# A nanobody against an RRM domain-containing protein

A proline, wedged between an arginine and a tyrosine in a helical stretch, was the landmark of this site. Around it lay more helix, a short run of strand and some loops. The target was an RRM domain-containing protein from Protostomia, possibly just one domain of it, and the binder was a nanobody of 112 residues.

The target sequence: MILFLLGQSLGYGFVNYVRQEDALKAVSTLNGLRLQNKTIKVSFARPSSESIKGANLYVSGLPKSMSQPELENLFRPYGQIITSRILSDNITG

The starting nanobody: EVQLVESGGGLVQAGGSLRLSCVASGITSGVNYMAWYRQPPGNERDWVATIINDRIFYADSVKGRFTVSRDNAKNTLYLQMNSLEPEDTATYYCWDILSLIWGQGTLVTVSS

The two are predicted to dock like this:
Amino acid sequence: MILFLLGQSLGYGFVNYVRQEDALKAVSTLNGLRLQNKTIKVSFARPSSESIKGANLYVSGLPKSMSQPELENLFRPYGQIITSRILSDNITG
Amino acid sequence: EVQLVESGGGLVQAGGSLRLSCVASGITSGVNYMAWYRQPPGNERDWVATIINDRIFYADSVKGRFTVSRDNAKNTLYLQMNSLEPEDTATYYCWDILSLIWGQGTLVTVSS
């Protein structure tokens, strides 16, 4: 099967947790982690979303080779994840 | 180039124990950013445990029975599995977070 490179990862993504305390644990553990010559940054995303009881994290500095499942694997230990995604290579970076 | 080789799998009776090893080569930062996953027969790969520096996290299904440890002098990550149950039957994989490399897996079979 031929895989087309329709939008490569921009090295940015989001991870939304059920519980805010789990998101805080992820920030304290992963922010500043060096990953394939890059330093990842993990912070709370804006704007706040009171309709979601957990916290949405913005993640940057991810290796461009990292897939969404690998992003989820990295963030899996800290709590239950509602959603995760990696931004594709387009002008949204 | 990072390579990971798991070992220590085998057949064990329910209630028994096994210790898995994951030897990393080509790694320069030690085994400080690693995880264990398992794939039960006919199922998707499922998270078991993760070590990030001095913090270790466990899936609820294994908490209290499995213990992760490491020996950075040997670039080896361990998974001590106690009180094994048939539901623990799976191929166990280690994953290096920094390089995104997986090992080949080691089969654990727990019989009743």

Every structure and outcome here was predicted by computer, and none was measured. Residues were numbered sequentially along each chain, without an antibody numbering scheme. Each step mutated the baseline, meaning the best design so far. The first baseline was the starting nanobody, which the model could not place on the target with confidence.

## 1. Leucine 98 to serine and leucine 100 to isoleucine

With leucine 98 changed to serine and leucine 100 to isoleucine, both in the binder's CDR3 loop, the predicted interface was far more stable. A credible complex emerged, in which the backbone of Ser98 hydrogen-bonded to that of the target's Gln36. Ile100 lay against the target's Gln36, Pro63, Met66 and Glu70, a partly greasy patch suited to a compact hydrophobic side chain. Because the mutations came together, neither could take the credit alone. Both entered the baseline.

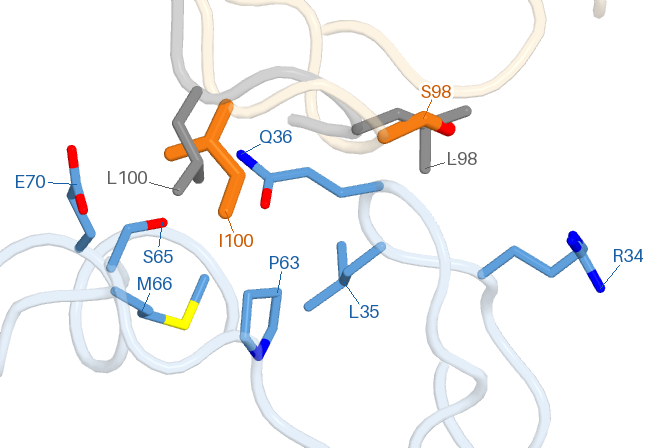
Leucine 98 to serine and leucine 100 to isoleucine near the target's Gln36, Pro63, Met66 and Glu70, with old side chains gray, new ones orange and target residues blue. Dashes in these pictures mark polar contacts in a single prediction; the description keeps to bonds found in a majority of the models.

## 2. Isoleucine 97 to tryptophan

Our model estimated that changing isoleucine 97 to tryptophan, also in CDR3, greatly diminished binding. The isoleucine had only grazed the target's Leu33, Leu35 and Leu74, so a larger hydrophobic group might have reached them better. Instead, the model lost any reliable placement of the binder, perhaps because the gap was too tight for an indole ring. Ile97 stayed.

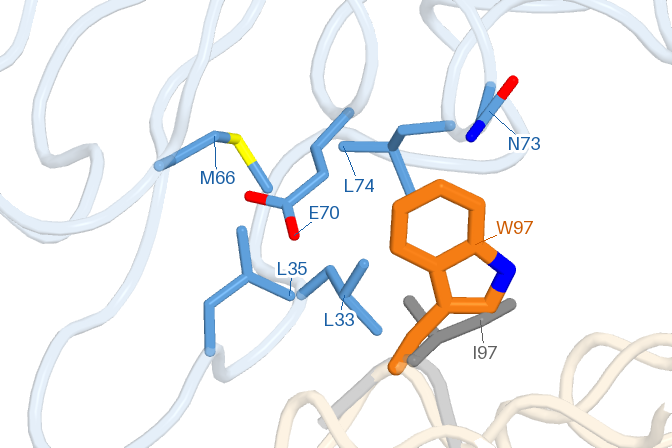
Isoleucine 97 to tryptophan, laid onto the earlier pose, near the target's Leu33, Leu35 and Leu74.

## 3. Isoleucine 100 to methionine

When isoleucine 100 was changed to methionine, the predicted verdict for binding was impairment. Where the isoleucine had touched the target's Gln36, Pro63, Met66 and Glu70, the methionine kept only Met66. Both side chains are hydrophobic, so the likely difference was shape: a stiff, branched group seemed to fill this patch better than a flexible, straight one. The baseline kept Ile100.

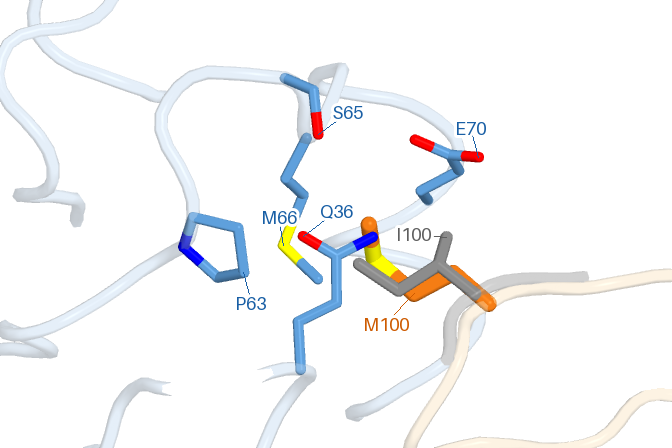
Isoleucine 100 to methionine beside the target's Gln36, Pro63, Met66 and Glu70.

## 4. Arginine 55 to tyrosine

For arginine 55 to tyrosine, in the binder's CDR2, estimated affinity was far below the baseline's. The arginine had hydrogen-bonded to Ser28 and Thr29 on a target helix, and with tyrosine no convincing complex formed. Tyrosine can donate a hydrogen bond too, but its rigid ring may have been unable to settle where the flexible arginine had. The mutation was dropped.

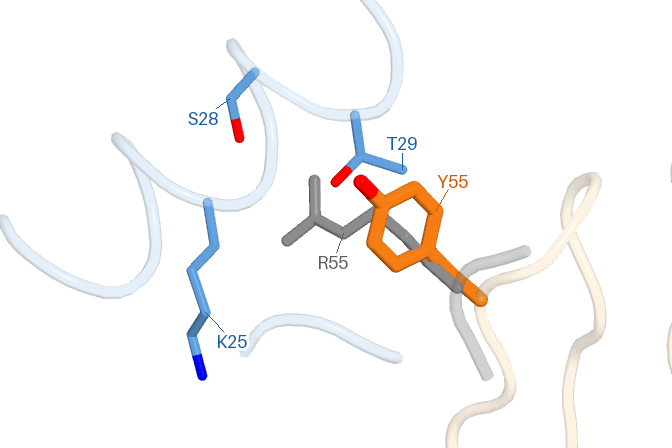
Arginine 55 to tyrosine near the target's Lys25, Ser28 and Thr29.

## 5. Isoleucine 52 to valine

Following the change of isoleucine 52 to valine in CDR2, the binder was predicted to hold the target more tightly. Valine rested on the target's Thr29 just as isoleucine had, while elsewhere the binder's Ile100 lost touch with the target's Pro63. Those contacts did not explain the gain, though a side chain shorter by one carbon may have fitted more comfortably. Val52 joined the baseline.

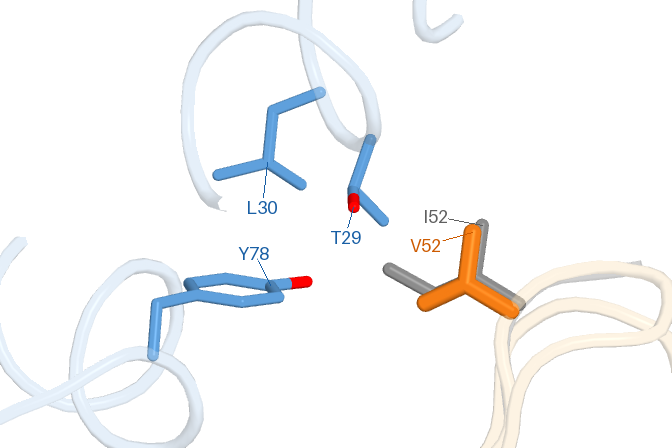
Isoleucine 52 to valine beside the target's Thr29, Leu30 and Tyr78.

## 6. Arginine 55 to lysine

After arginine 55 was changed to lysine, the modelled interface was about as stable as before. Lysine merely brushed the target's Ser28 and Thr29, where arginine had made hydrogen bonds. Those bonds were therefore apparently dispensable, provided the side chain remained long, flexible and positively charged. With nothing gained, the baseline retained arginine.

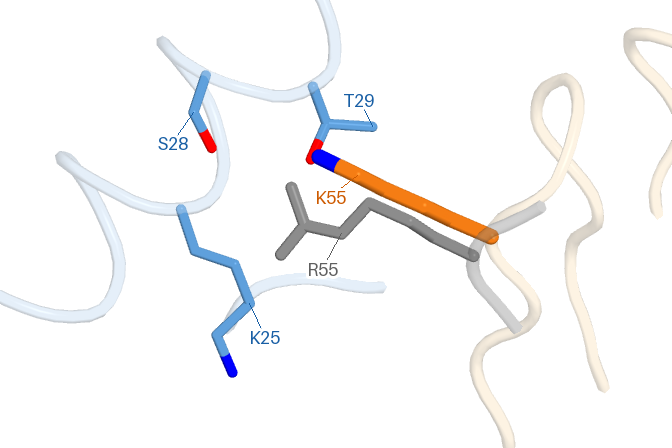
Arginine 55 to lysine near the target's Lys25, Ser28 and Thr29.

## 7. Threonine 50 to asparagine

The model estimated that changing threonine 50 to asparagine, in CDR2, sharply reduced binding. Threonine had sat against the target's Pro77, the landmark proline, and the variant could not be positioned reliably. A proline ring offers a nonpolar surface, which plausibly suited threonine's methyl group better than asparagine's polar amide. Thr50 remained.

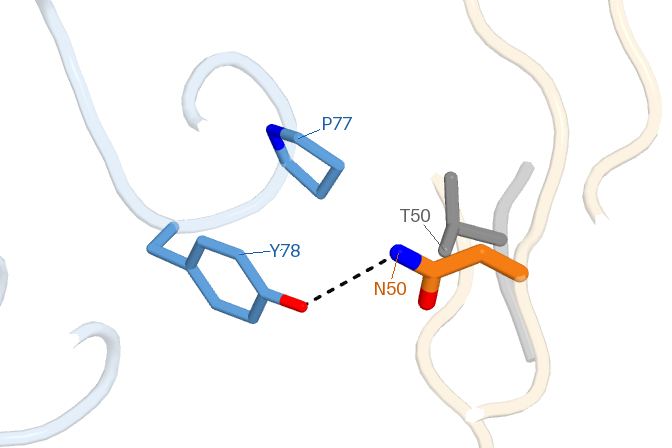
Threonine 50 to asparagine beside the target's Pro77 and Tyr78.

## 8. Phenylalanine 57 to histidine

With phenylalanine 57 changed to histidine, the computed verdict was severe impairment of binding. This CDR2 phenylalanine had bridged separate helical stretches of the target, touching Lys25 and Thr29 on one and Pro77 and Tyr78 on the other. Histidine left the binder's placement uncertain. Its ring is aromatic too, but smaller and more polar, and probably made a poor cover for that surface. Phe57 was kept.

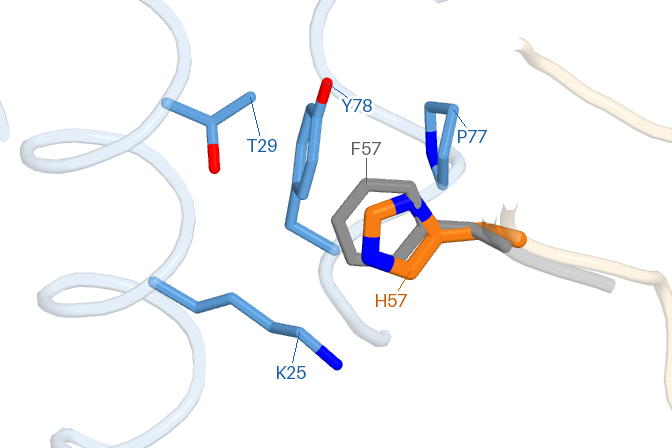
Phenylalanine 57 to histidine among the target's Lys25, Thr29, Pro77 and Tyr78.

## 9. Arginine 55 to tyrosine, with Val52

Arginine 55 to tyrosine was tried on the baseline that now carried Val52, and its estimated affinity was far lower than that baseline's. The arginine's hydrogen bonds to the target's Ser28 and Thr29 disappeared, and the tyrosine found no lasting contact in exchange. Shortening the binder's residue 52 had evidently not made the ring acceptable, so Arg55 stayed.

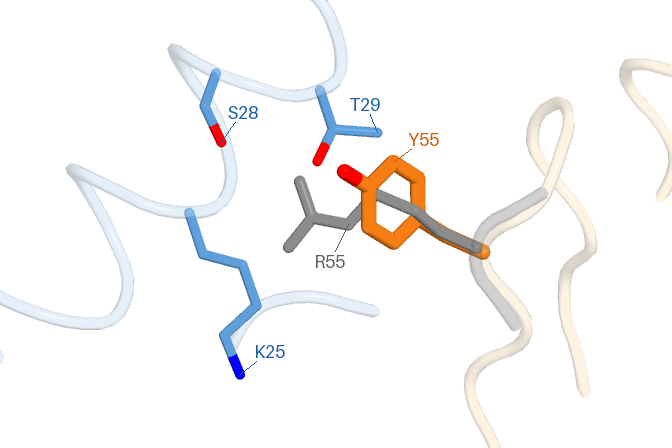
Arginine 55 to tyrosine by the target's Lys25, Ser28 and Thr29.

## 10. Arginine 55 to tryptophan

Once arginine 55 became tryptophan, the binder was expected to hold the target much less tightly. The hydrogen bonds to the target's Ser28 and Thr29 gave way to a complex the model could not resolve with confidence. Together with tyrosine, this suggested that bulky aromatic rings were ill suited to this polar patch of helix. The baseline was unchanged.

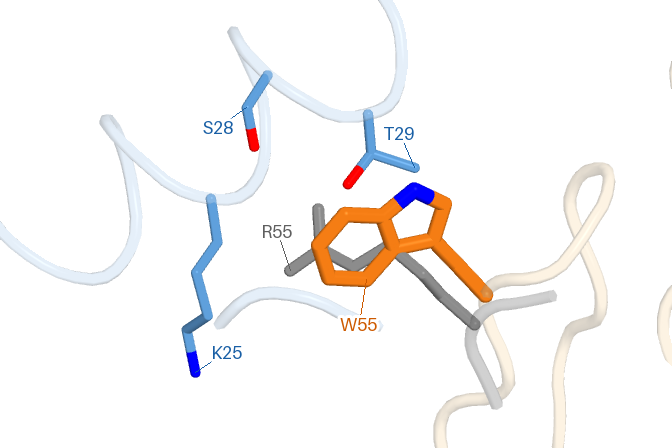
Arginine 55 to tryptophan near the target's Lys25, Ser28 and Thr29.

## 11. Phenylalanine 57 to isoleucine

Changing phenylalanine 57 to isoleucine made the predicted interface far less stable. The phenyl ring had spanned the target's Lys25, Thr29, Pro77 and Tyr78, whereas isoleucine yielded no trustworthy arrangement. Histidine had offered a ring without the greasiness, and isoleucine offered greasiness without the ring. The position seemed to need both, and Phe57 remained.

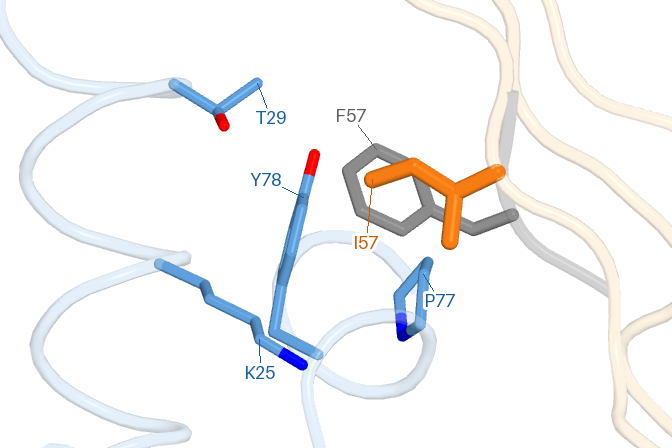
Phenylalanine 57 to isoleucine among the target's Lys25, Thr29, Pro77 and Tyr78.

## 12. Arginine 55 to serine

By the model's estimate, arginine 55 to serine weakened binding. Serine made no persistent contact, presumably being too short to reach the target's Ser28 and Thr29. The binder's Ile100 regained the target's Pro63, but that did not make up the loss. A small polar residue thus cost less than the aromatics had, yet fell short of lysine or arginine. It was not adopted.

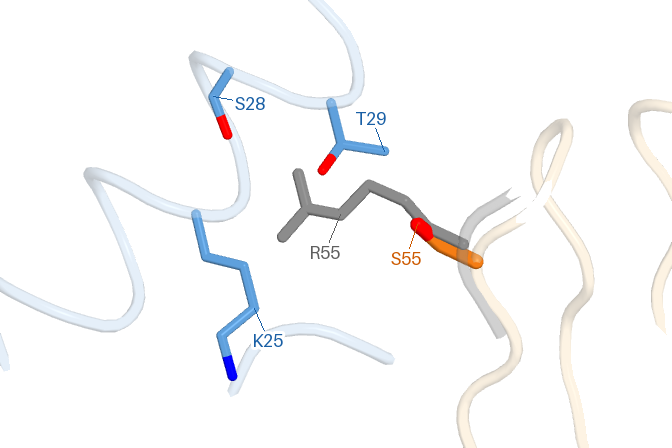
Arginine 55 to serine near the target's Lys25, Ser28 and Thr29.

## 13. Tryptophan 95 to glutamine

For tryptophan 95 to glutamine, at the base of CDR3, the predicted verdict was a large impairment of binding. The tryptophan had lain against Asn73 and Leu74 on a target helix, and without it the model could not seat the binder securely. Glutamine, narrower and polar, probably could not replace the broad face that the indole presented to the leucine. Trp95 was retained.

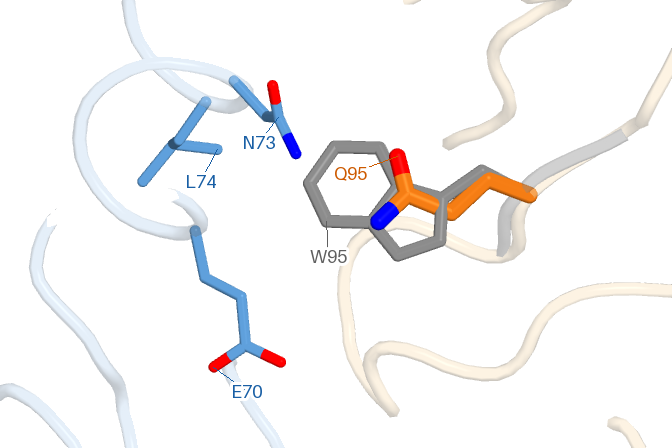
Tryptophan 95 to glutamine, laid onto the earlier pose, by the target's Glu70, Asn73 and Leu74.

## 14. Tryptophan 95 to serine and serine 98 to tyrosine

With tryptophan 95 changed to serine and serine 98 to tyrosine, estimated affinity fell far below the baseline's. Previously, Trp95 had covered the target's Asn73 and Leu74, and Ser98 had made a backbone hydrogen bond with the target's Gln36. Now no dependable complex appeared. Given the previous step, losing the tryptophan could have been enough, so Tyr98 could not be judged separately. Neither mutation was kept.

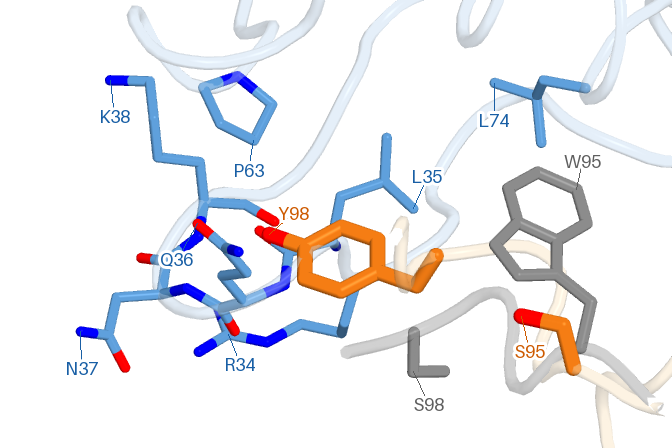
Tryptophan 95 to serine and serine 98 to tyrosine, laid onto the earlier pose, near the target's Arg34, Leu35, Gln36 and Leu74.

## 15. Serine 98 to arginine

Following the change of serine 98 to arginine, the binder was predicted to grip the target more tightly. Arginine preserved the backbone hydrogen bond with the target's Gln36. It also lay along the target's strand at Leu33 and Arg34, and hydrogen-bonded to the backbone of Arg34. Placing one arginine beside another might seem unfavorable, but the added packing and the backbone bond apparently outweighed any repulsion. Arg98 entered the baseline.

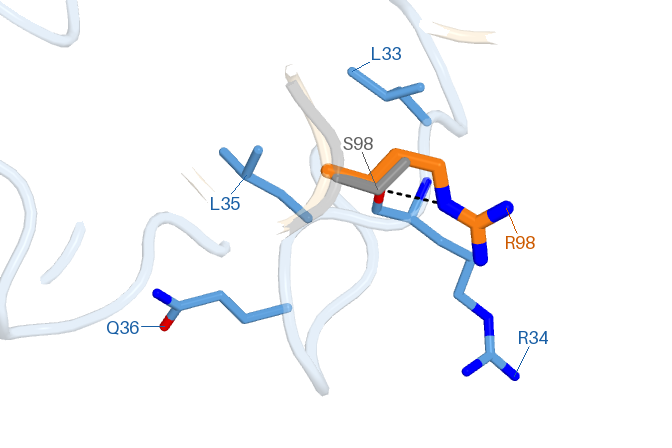
Serine 98 to arginine along the target's Leu33, Arg34, Leu35 and Gln36.

## 16. Phenylalanine 57 to serine

After phenylalanine 57 was changed to serine, the computed interface was much less stable. Of the target's Lys25, Thr29, Pro77 and Tyr78, serine only skimmed Pro77. The binder's Arg55 also lost its hydrogen bond to the target's Ser28, while its Ile100 recovered the target's Pro63. The ring may therefore have helped to hold the surrounding CDR2 against the target. Phe57 stayed.

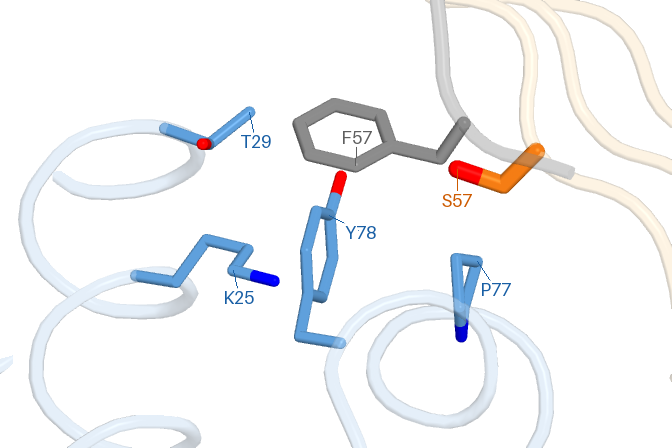
Phenylalanine 57 to serine among the target's Lys25, Thr29, Pro77 and Tyr78.

## 17. Isoleucine 100 to glutamine

Our model estimated that isoleucine 100 to glutamine greatly diminished binding. The isoleucine had been touching the target's Gln36, Met66 and Glu70, and glutamine kept only Met66. Methionine had done the same on an earlier baseline, with a milder penalty. This suggested that losing the branched shape was costly and that adding polarity cost still more. Ile100 was kept.

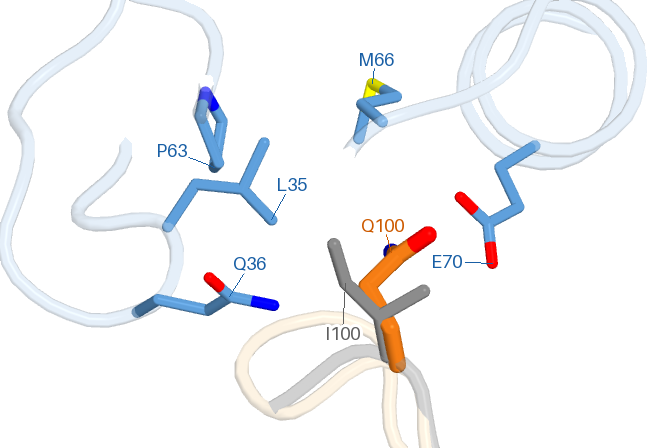
Isoleucine 100 to glutamine near the target's Gln36, Met66 and Glu70.

## 18. Tryptophan 95 to valine

When tryptophan 95 was changed to valine, the predicted verdict was heavy impairment of binding. The packing against the target's Asn73 and Leu74 was replaced by an uncertain placement of the whole binder. Since hydrophobic valine fared poorly, as polar glutamine had, the tryptophan's size and flat surface probably mattered beyond greasiness alone. The baseline kept Trp95.

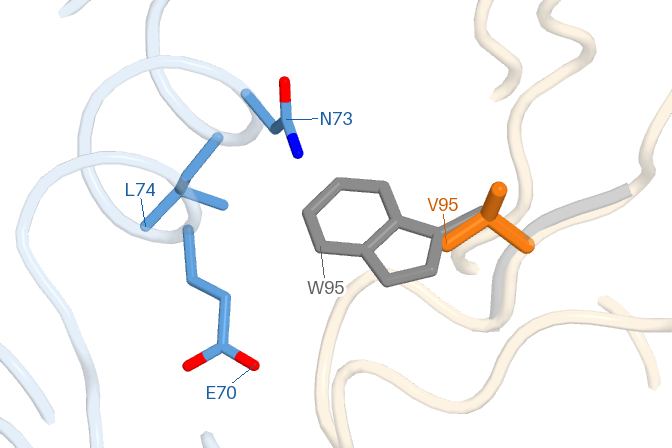
Tryptophan 95 to valine, laid onto the earlier pose, by the target's Glu70, Asn73 and Leu74.

## 19. Isoleucine 97 to tryptophan, with Val52 and Arg98

Isoleucine 97 to tryptophan was tried with Val52 and Arg98 in place, and its estimated affinity was far lower than the baseline's. As in step 2, light contact with the target's Leu33, Leu35 and Leu74 gave way to no credible complex. The repeat strengthened the inference that a loosely touching side chain need not have room to grow. Ile97 remained.

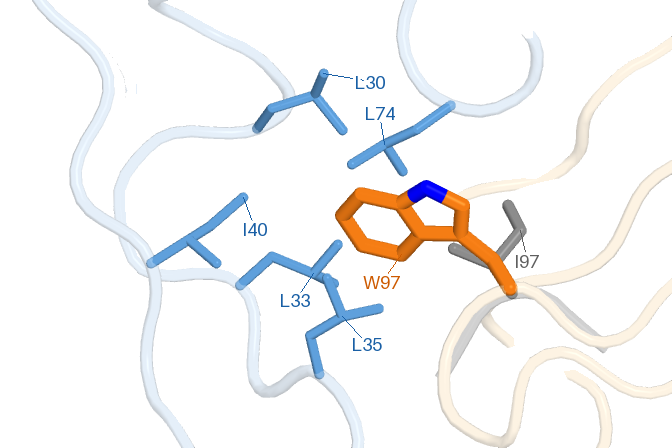
Isoleucine 97 to tryptophan, laid onto the earlier pose, near the target's Leu33, Leu35, Ile40 and Leu74.

## What the predictions favored

The best design was the baseline set in step 15. It differed from the start by isoleucine 52 to valine, leucine 98 to arginine and leucine 100 to isoleucine. Its predicted binding was far better than the start's, although confidence in the interface was only moderate.

The final sequence: EVQLVESGGGLVQAGGSLRLSCVASGITSGVNYMAWYRQPPGNERDWVATIVNDRIFYADSVKGRFTVSRDNAKNTLYLQMNSLEPEDTATYYCWDIRSIIWGQGTLVTVSS

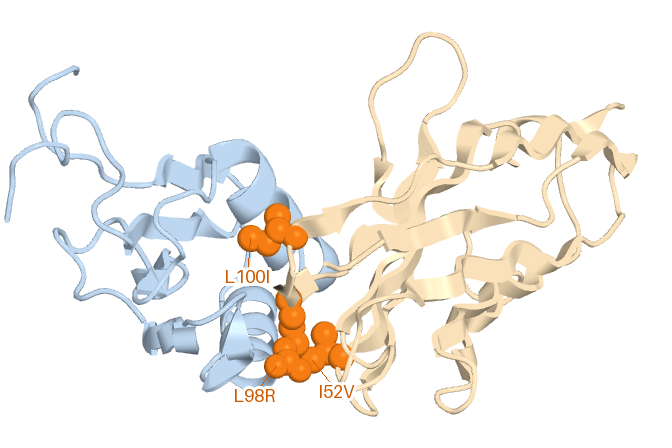
The whole final complex, with the target pale blue, the binder pale orange and the side chains that differ from the start as orange spheres.

Some binder contacts were never tested by mutation. In the framework, Tyr37 packed against the target's Asn73 and hydrogen-bonded to its backbone, Asp46 formed a salt bridge with the target's Arg76, and Trp47 lay on Arg76 and Pro77. The binder's Tyr33, in CDR1, touched the target's Leu33, and its Ser99 made a backbone hydrogen bond to the target's Gln36.

In CDR2, the predictions favored a broad, nonpolar ring at Phe57, spanning the target's Lys25, Thr29, Pro77 and Tyr78. They preferred small, branched residues nearby, with Thr50 on the target's Pro77 and Val52 on its Thr29. At binder position 55, facing the target's Ser28 and Thr29, they favored a long, flexible, positive side chain, either arginine or lysine.

In CDR3, they favored the large indole of Trp95 on the target's Asn73 and Leu74, Arg98 along its strand with hydrogen bonds to the backbone, and the branched, hydrophobic Ile100 by its Met66. They argued against aromatics or serine at binder position 55, tryptophan at 97, asparagine at 50, unbranched side chains at 100, and anything smaller or more polar in place of Phe57 or Trp95.